# Nanobody design against a winged helix-turn-helix regulator

The target is a winged helix-turn-helix transcriptional regulator from a Geodermatophilaceae bacterium.

Target sequence: MRRPIGWWLKHLDGLLDLGFEATLGVQDVSRRQWQILNGLSEGTPPSELLASLTVFEESGGVHEALASLVERGWLHSGHRMDRNIGTAPADASDAPPIDATGTSRGETSETPLVELTNEGRRQHARIAEEIRAMRTSVTEGLSADDYRAVVTGLARMAENLERRLARSSR

Starting nanobody, numbered sequentially along its chain: QVQLVESGGGLVQAGGSLRLSCAASGFISGIEYLAWYRQAPGKEREWVAAIRYDSGETKYADSVKGRFTISRDNAKNTVYLQMNSLKPEDTAVYYCYVNAFFNYWGQGTQVTVSA

Predicted starting complex, target first:
Amino acid sequence: MRRPIGWWLKHLDGLLDLGFEATLGVQDVSRRQWQILNGLSEGTPPSELLASLTVFEESGGVHEALASLVERGWLHSGHRMDRNIGTAPADASDAPPIDATGTSRGETSETPLVELTNEGRRQHARIAEEIRAMRTSVTEGLSADDYRAVVTGLARMAENLERRLARSSR
Amino acid sequence: QVQLVESGGGLVQAGGSLRLSCAASGFISGIEYLAWYRQAPGKEREWVAAIRYDSGETKYADSVKGRFTISRDNAKNTVYLQMNSLKPEDTAVYYCYVNAFFNYWGQGTQVTVSA
Repeated sequence: MRRPIGWWLKHLDGLLDLGFEATLGVQDVSRRQWQILNGLSEGTPPSELLASLTVFEESGGVHEALASLVERGWLHSGHRMDRNIGTAPADASDAPPIDATGTSRGETSETPLVELTNEGRRQHARIAEEIRAMRTSVTEGLSADDYRAVVTGLARMAENLERRLARSSR
Repeated sequence: QVQLVESGGGLVQAGGSLRLSCAASGFISGIEYLAWYRQAPGKEREWVAAIRYDSGETKYADSVKGRFTISRDNAKNTVYLQMNSLKPEDTAVYYCYVNAFFNYWGQGTQVTVSA
């Protein structure tokens, strides 16, 4: 019995998600570790990135991922730039600014400074390439014509529904 | 490549309302939640509201609770922010955000609330 197109769309969507997760698993990289690496690589400020990852879950998992990336040498969690920019410690008795592992800066609300190391950038690029290779394998065995027909058919079906929904909104 | 496109910003007087929309153009794998952030001039971008993709659970920043409502239409791949009882301190660029395997940000839409 042939399955309907809606079943295939939902099934393929789920398999693509699993493909991403499997690719990360082979690299021994968690989803949270990957989100941190990728967000920093795209230039997302650390405070915004970390806040975005804790909206619906405890910050402990994000802190564990940060600590792991620092331990692997993929992130640097230091305060040299922070100290040079005008937060130099008053003396040695004051706690230095905290890093990505949650060490205190003496300000309870300040987000730790983190940044990619050269190794972190290399590893991000390598993992991104593996993810791209996985996506390319999805079309293995399809001719260019077969692939084009699938994309064209999906686009036409979407356009048909968009037109119908637009009429219903009048 | 996935693009997030916001709309619905503009100028409004204090006490007024606006409804922001954000549509994704393309396939996004592994969505956990969708959200709105905002950035006022000279300030860091701050979280405003979020909605969990699977359950529809919502969360709000304290500063907007009771005034703003986030909602979604997963069939249209669209997220909304209904903003009521607007105050001058709500003036900011508002950004759509999707938390997924990759994180996606929109380009932003300006909301200006005049006294």

Every structure and outcome here reflects a computer prediction of the interface rather than a laboratory measurement.

## CDR1, CDR3 and the target helices

Problem: Step 1 makes the binder mutations E32L/A50P/F101L. Glu32 forms salt bridges with target Arg31 and Arg32, Ala50 touches target Phe56, and Phe101 lies against target Asp17, Phe20, Glu21 and Arg31. How does the variant fare?

Solution: It comes out about level, so the start remains the running best. Leu32 touches target Arg31 without salt bridges, Pro50 adds target Val55, and Leu101 meets target Phe20 and Trp34. New nonpolar contacts may offset lost polar ones.

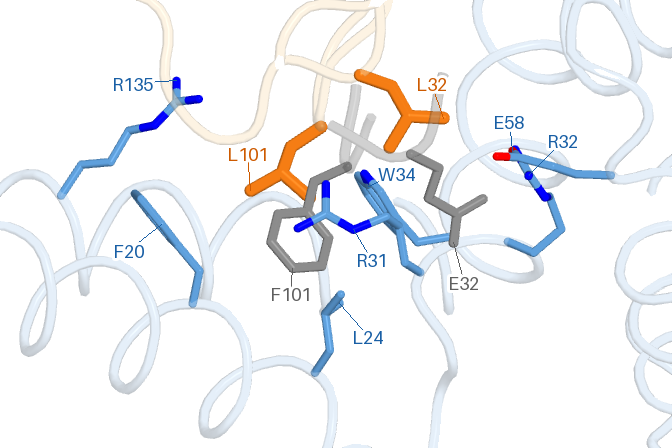
F101L and E32L near target Phe20, Arg31, Arg32 and Trp34, with old side chains gray, new ones orange and target residues blue. Here and below, any dashes link polar atoms that lie close in one sampled model; the text follows the consensus of the predictions, so the two can differ.

Problem: Step 2 is G30R/A100Y/F102R. Gly30's backbone hydrogen-bonds to target Asp17 and Arg31, Ala100's to target Gln35, and Phe102 touches target Trp34, Asn38 and Ile131. What happens?

Solution: The variant falls behind in the prediction. Arg30 and Arg102 form salt bridges with target Asp17 and Glu42 respectively, and Tyr100 reaches target Arg31. Position 30 loses its backbone bonds, which may matter more than these gains.

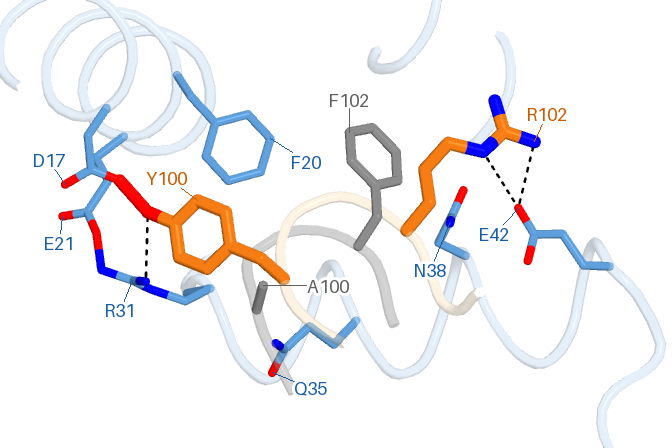
A100Y and F102R with target Arg31, Gln35, Asn38 and Glu42.

Problem: Step 3 tries G30K/I51T/K59I. Gly30 bonds to target Asp17 and Arg31, Ile51 grazes target Phe56, and Lys59 bonds to the backbone of target Val55. Where does this land?

Solution: It comes out behind. Lys30 touches target Asp17 and Ile59 touches target Val55 and Phe56, while Thr51 stays peripheral. The hydrogen bonds lost at binder positions 30 and 59 are a plausible cause.

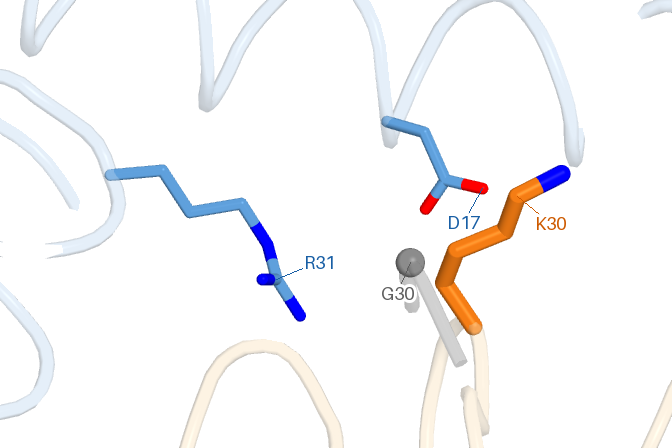
G30K beside target Asp17 and Arg31.

## Around target Ser52, Val55 and Phe56

Problem: Step 4 is K59Y/Y97N/N99R. Lys59 contacts target Val55 and Phe56, Tyr97 hydrogen-bonds to target Ser52, and Asn99 only brushes target Gln35, Ser52 and Leu53. What is predicted?

Solution: The design finishes far behind. It cannot be placed reliably on the target, so contacts cannot show which mutation is responsible.

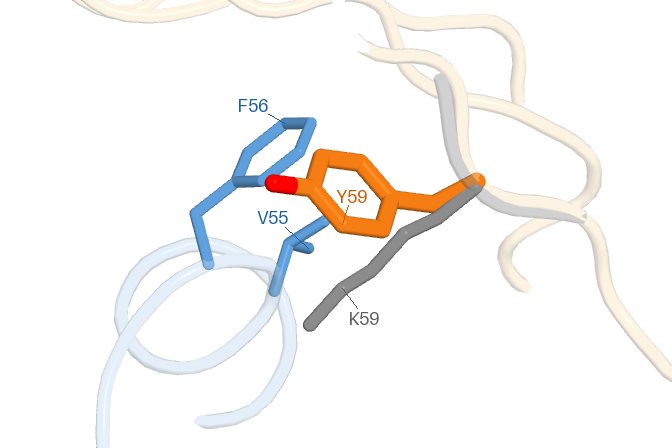
K59Y laid onto the earlier design's pose, beside target Val55 and Phe56.

Problem: Step 5 brings F27V/G30T/R52Y. Phe27 touches target Asp13 and Leu16, Gly30 bonds to target Asp17 and Arg31, and binder Arg52 bonds to the backbone of target Phe56. How does it compare?

Solution: It trails by a wide margin, with no dependable binding arrangement. Disturbed hydrogen bonds at binder positions 30 and 52 are one possibility.

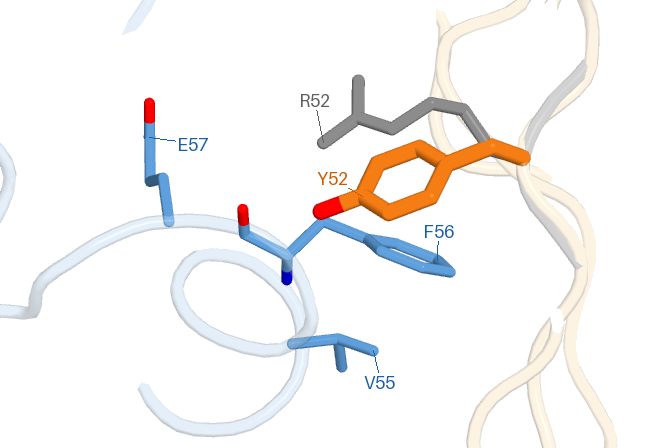
R52Y overlaid on the earlier pose, near target Val55, Phe56 and Glu57.

## The helical face from target Leu16 to Asn38

Problem: Step 6 is S29Y/F101Y/N103L. Ser29 touches target Phe20, Phe101 lies against target Asp17, Phe20, Glu21 and Arg31, and Asn103 scarcely reaches target Gln35. What follows?

Solution: This design comes out ahead and becomes the running best. Tyr29 touches target Leu16, Tyr101 hydrogen-bonds to target Glu21, and Leu103 rests against target Gln35. The new bond or the added packing may help, but no mutation is tested alone.

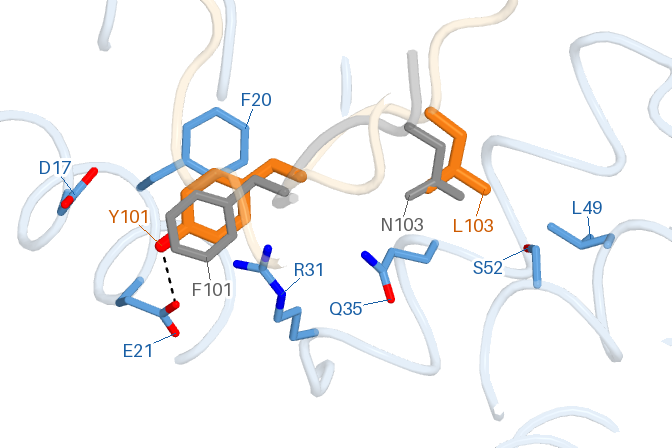
F101Y and N103L with target Phe20, Glu21, Arg31 and Gln35.

Problem: Step 7 tries N99S/F102V/L103I. Asn99 now bonds to target Gln35, which binder Leu103 also touches, and Phe102 contacts target Phe20, Trp34 and Asn38. What is the result?

Solution: The prediction is roughly even, and the mutations are not kept. Ser99 preserves the bond, Val102 touches only target Asn38, and Ile103 adds target Leu53. Packing gains and losses may cancel.

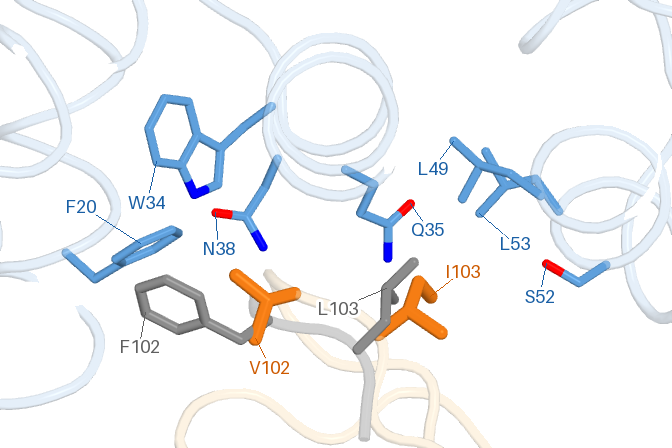
L103I and F102V near target Trp34, Gln35, Asn38 and Leu53.

Problem: Step 8 is E32K/Y101M/L103K. Glu32 pairs with target Arg31 and Arg32, Tyr101 bonds to target Glu21, and Leu103 touches target Gln35. How does it do?

Solution: It drops far behind, and its placement is uncertain. Repulsion between binder Lys32 and the target arginines is a reasonable guess, though there are no contacts to confirm it.

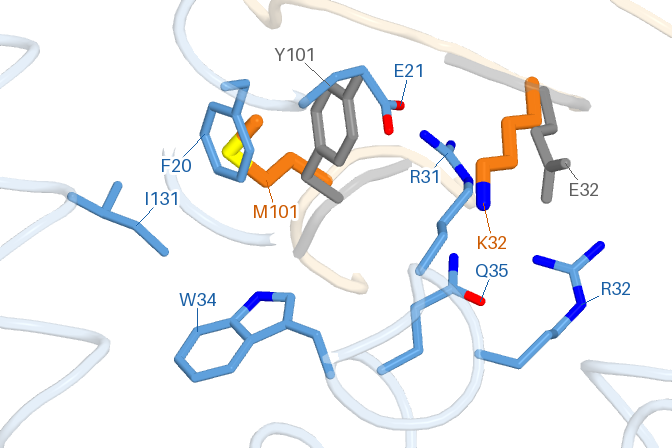
Y101M and E32K laid onto the earlier pose, with target Glu21, Arg31 and Arg32.

## The target's helical face and Phe56 loop

Problem: Step 9 makes Y29F/Y33D/R52Y. Tyr29 touches target Leu16. Tyr33 bonds to the backbone of target Ser52 and touches target Val55 and Phe56, while binder Arg52 bonds to that phenylalanine's backbone. What happens?

Solution: The prediction puts it far behind. Phe29 adds target Arg135, while Asp33 and Tyr52 touch target Phe56 without the earlier hydrogen bonds. Losing the arginine's bond, or placing a negative charge against a nonpolar ring, may be costly.

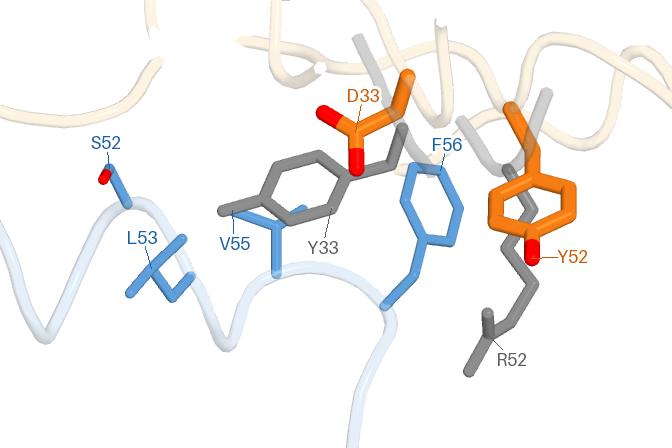
Y33D and R52Y beside target Ser52, Val55 and Phe56.

Problem: Step 10 is G30Y/E57Y/Y101T. Gly30's backbone bonds to target Arg31, binder Glu57 touches target Phe56, and Tyr101 contacts target Phe20, Glu21 and Arg31. Where does it finish?

Solution: It finishes far behind. Tyr30 bonds to the backbone of target Leu16 and Asp17, Tyr57 retains target Phe56, and Thr101 contacts target Phe20 and Trp34. The binder shifts, perhaps to accommodate Tyr30, and its Glu32 loses the salt bridge to target Arg31.

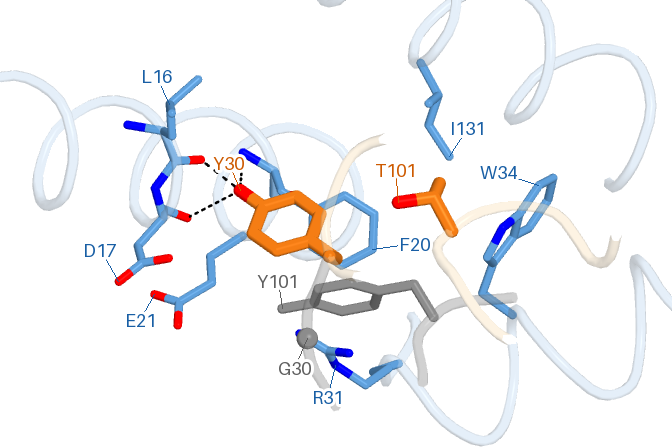
Y101T and G30Y with target Leu16, Asp17, Phe20 and Trp34.

Problem: Step 11 tries F27T/Y101G/F102Y. Phe27 now lacks a consistent contact, Tyr101 touches target Phe20, Glu21 and Arg31, and Phe102 touches target Phe20, Trp34 and Asn38. What is expected?

Solution: It roughly ties, leaving the running best unchanged. Gly101 hardly reaches the target, Tyr102 keeps the same partners, and Thr27 stays unengaged. Binder Tyr29 and Gly30 gain contacts with target Asp17, possibly compensating for the missing ring.

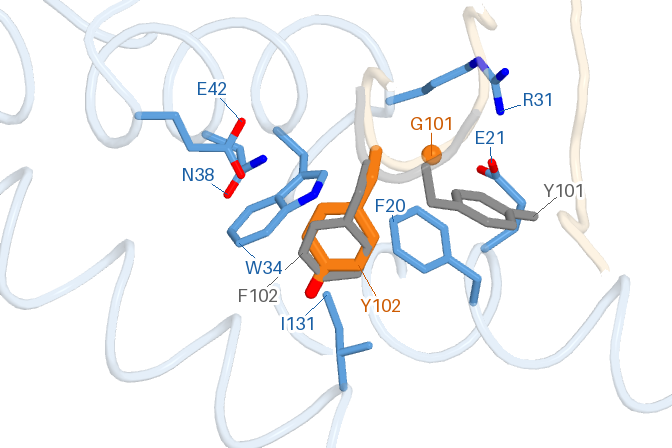
F102Y and Y101G near target Phe20, Glu21, Trp34 and Asn38.

Problem: Step 12 is I31W/E32D/K59Y. Binder Ile31 grazes target Arg31, Glu32 pairs with target Arg31 and Arg32, and Lys59 bonds to target Val55. How does it fare?

Solution: It comes out far behind, with no trustworthy placement to explain why. K59Y also appears in step 4, which makes it a suspect without isolating it.

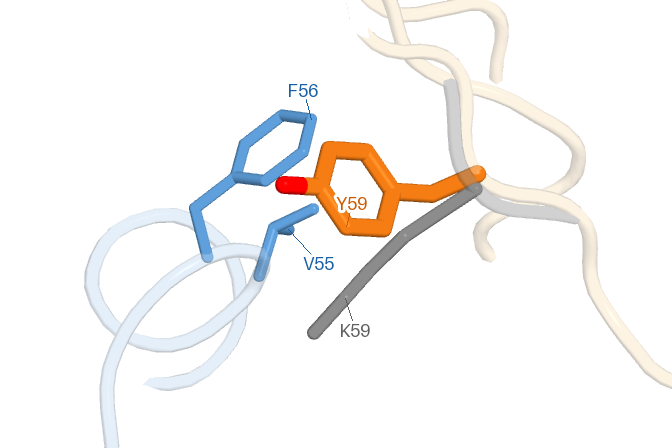
K59Y overlaid on the earlier pose, next to target Val55 and Phe56.

## CDR3 at target Trp34 and Gln35

Problem: Step 13 brings A100V/Y101I/F102L. Ala100's backbone bonds to target Gln35, Tyr101 bonds to target Glu21, and Phe102 touches target Phe20, Trp34 and Asn38. What results?

Solution: The variant lands far behind. Val100 keeps its bond, Ile101 trades target Glu21 for Trp34, and Leu102 touches target Trp34 and Ile131. The contacts do not explain so large a drop, though adjacent branched side chains might constrain the loop.

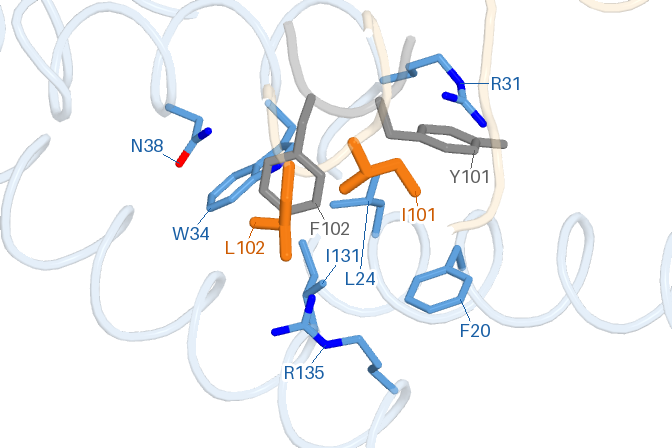
Y101I and F102L with target Phe20, Arg31, Trp34 and Ile131.

Problem: Step 14 is F27S/A100G/F102N. Phe27 has no lasting contact, Ala100 bonds to target Gln35, and Phe102 touches target Phe20, Trp34 and Asn38. How does it compare?

Solution: It moves ahead in the prediction and is carried forward. Gly100's backbone bonds to target Arg31 and Gln35, Asn102 bonds to target Trp34, and Ser27 remains unengaged. Binder Gly30 and Asn99 gain bonds to target Asp17 and Arg31 respectively, while Tyr101 loses its bond to target Glu21. A less bulky CDR3 may fit these polar groups better.

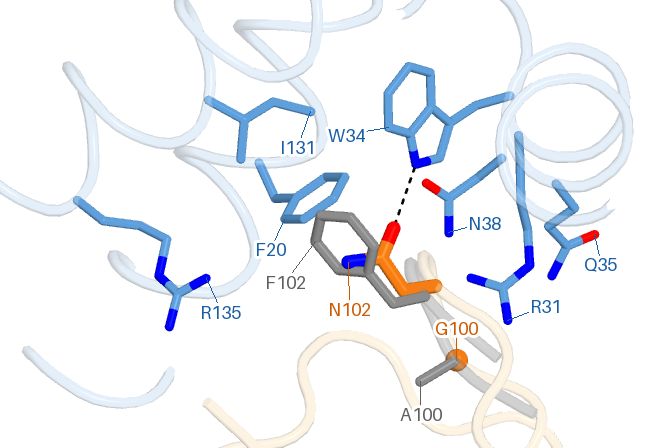
F102N and A100G near target Arg31, Trp34, Gln35 and Asn38.

## CDR1 between target Leu16 and Phe56

Problem: Step 15 tries E32D/Y33F/G100L. Glu32 pairs with target Arg31 and Arg32, Tyr33 bonds to target Ser52, and Gly100 bonds to target Arg31 and Gln35. What happens?

Solution: It falls far behind. Asp32 forms neither salt bridge, Phe33 keeps only its packing against target Val55 and Phe56, and binder positions 99 and 100 lose their bonds to target Arg31. Aspartate may be too short, and leucine too bulky.

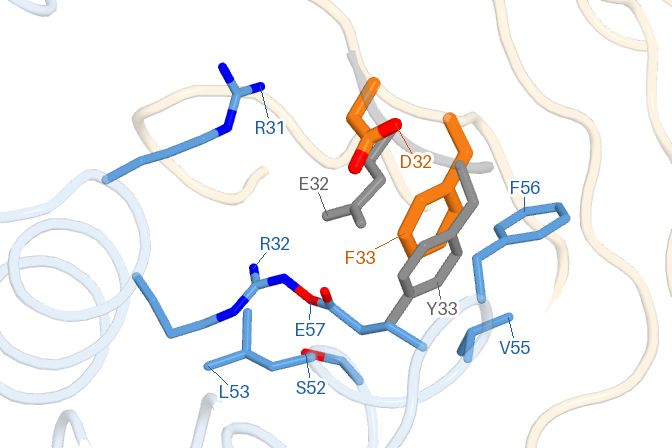
Y33F and E32D with target Arg31, Arg32, Ser52 and Phe56.

Problem: Step 16 is Y29L/Y33N/Y101F. Tyr29 touches target Leu16, Phe20 and Arg135, Tyr33 contacts target Ser52, Val55 and Phe56, and Tyr101 touches target Phe20, Glu21 and Arg31. Where does it land?

Solution: It comes out ahead, becoming the running best. Leu29 keeps only target Leu16, Asn33 keeps only target Phe56, and Phe101 adds target Asp17. Dropping a hydroxyl that no longer bonds to target Glu21 may help, but contacts explain the gain only partly.

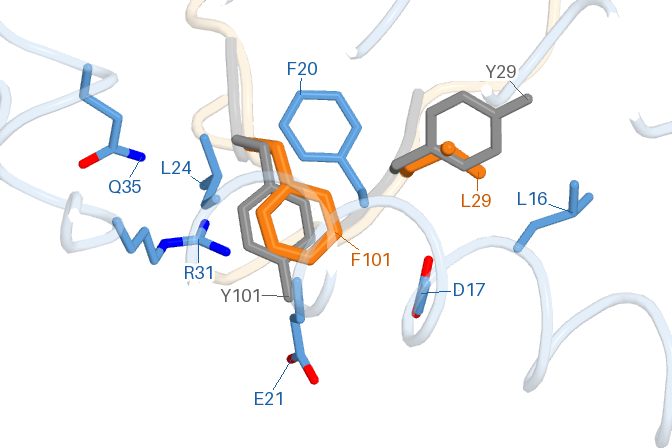
Y101F and Y29L beside target Leu16, Asp17, Phe20 and Glu21.

Problem: Step 17 makes L29V/E32L/E57L. Leu29 touches target Leu16, Glu32 pairs with target Arg31 and Arg32, and binder Glu57 touches target Phe56. What is predicted?

Solution: The design comes out behind. Val29 moves to target Asp17 and Phe20, Leu57 retains target Phe56, and Leu32 touches target Arg31 without salt bridges. Binder Asn99 also loses its bond to that arginine. These losses may contribute, but step 1 holds level with E32L, so context or the other mutations probably matter.

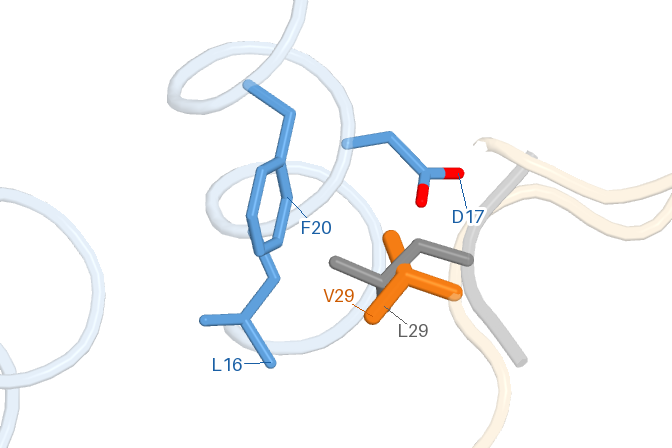
L29V near target Leu16, Asp17 and Phe20.

## The whole interface

The overall best comes from step 16. It carries F27S/S29L/Y33N/A100G/F102N/N103L and stands far ahead of the start, with a confidently predicted interface.

Final sequence: QVQLVESGGGLVQAGGSLRLSCAASGSILGIENLAWYRQAPGKEREWVAAIRYDSGETKYADSVKGRFTISRDNAKNTVYLQMNSLKPEDTAVYYCYVNGFNLYWGQGTQVTVSA

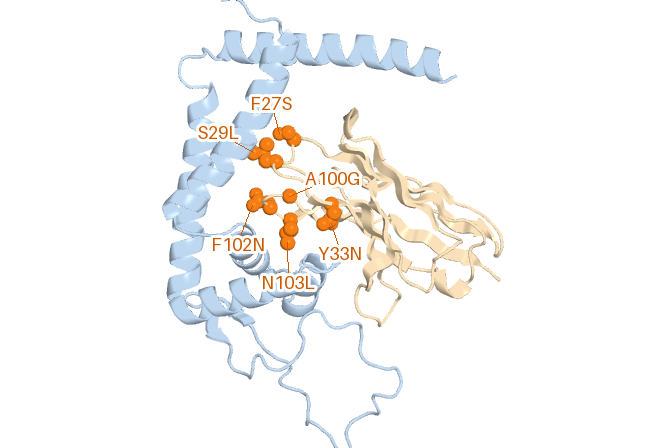
The final complex, with the target pale blue, the binder pale orange and side chains that differ from the start as orange spheres.

Because mutations come in groups, preferences at single positions are inferences. In CDR1, the predictions favor Gly30, whose backbone bonds to target Asp17 and Arg31, and Glu32, which has the charge and reach to pair with target Arg31 and Arg32. Leu29 offers a nonpolar contact to target Leu16, and binder positions 27 and 33 need no ring.

In CDR3, they favor compact hydrogen-bonding residues: Asn99 and Gly100 at target Arg31 and Gln35, and Asn102 at target Trp34 and Asn38. Tyr97 bonds to target Ser52. Phe101 packs around target Phe20 and Leu103 against target Gln35 and Leu53, although some designs hold level without a ring at 101.

Around target Val55 and Phe56, they favor keeping binder Trp47, Arg52, Glu57 and Lys59, with a small residue at 50. In the final design, Lys59 also pairs with target Glu57, and framework Arg45 with target Glu48.

The predictions disfavor every tested combination that adds a side chain at binder position 30, goes larger than alanine at 100, puts lysine or aspartate at 32, or replaces Arg52 or Lys59.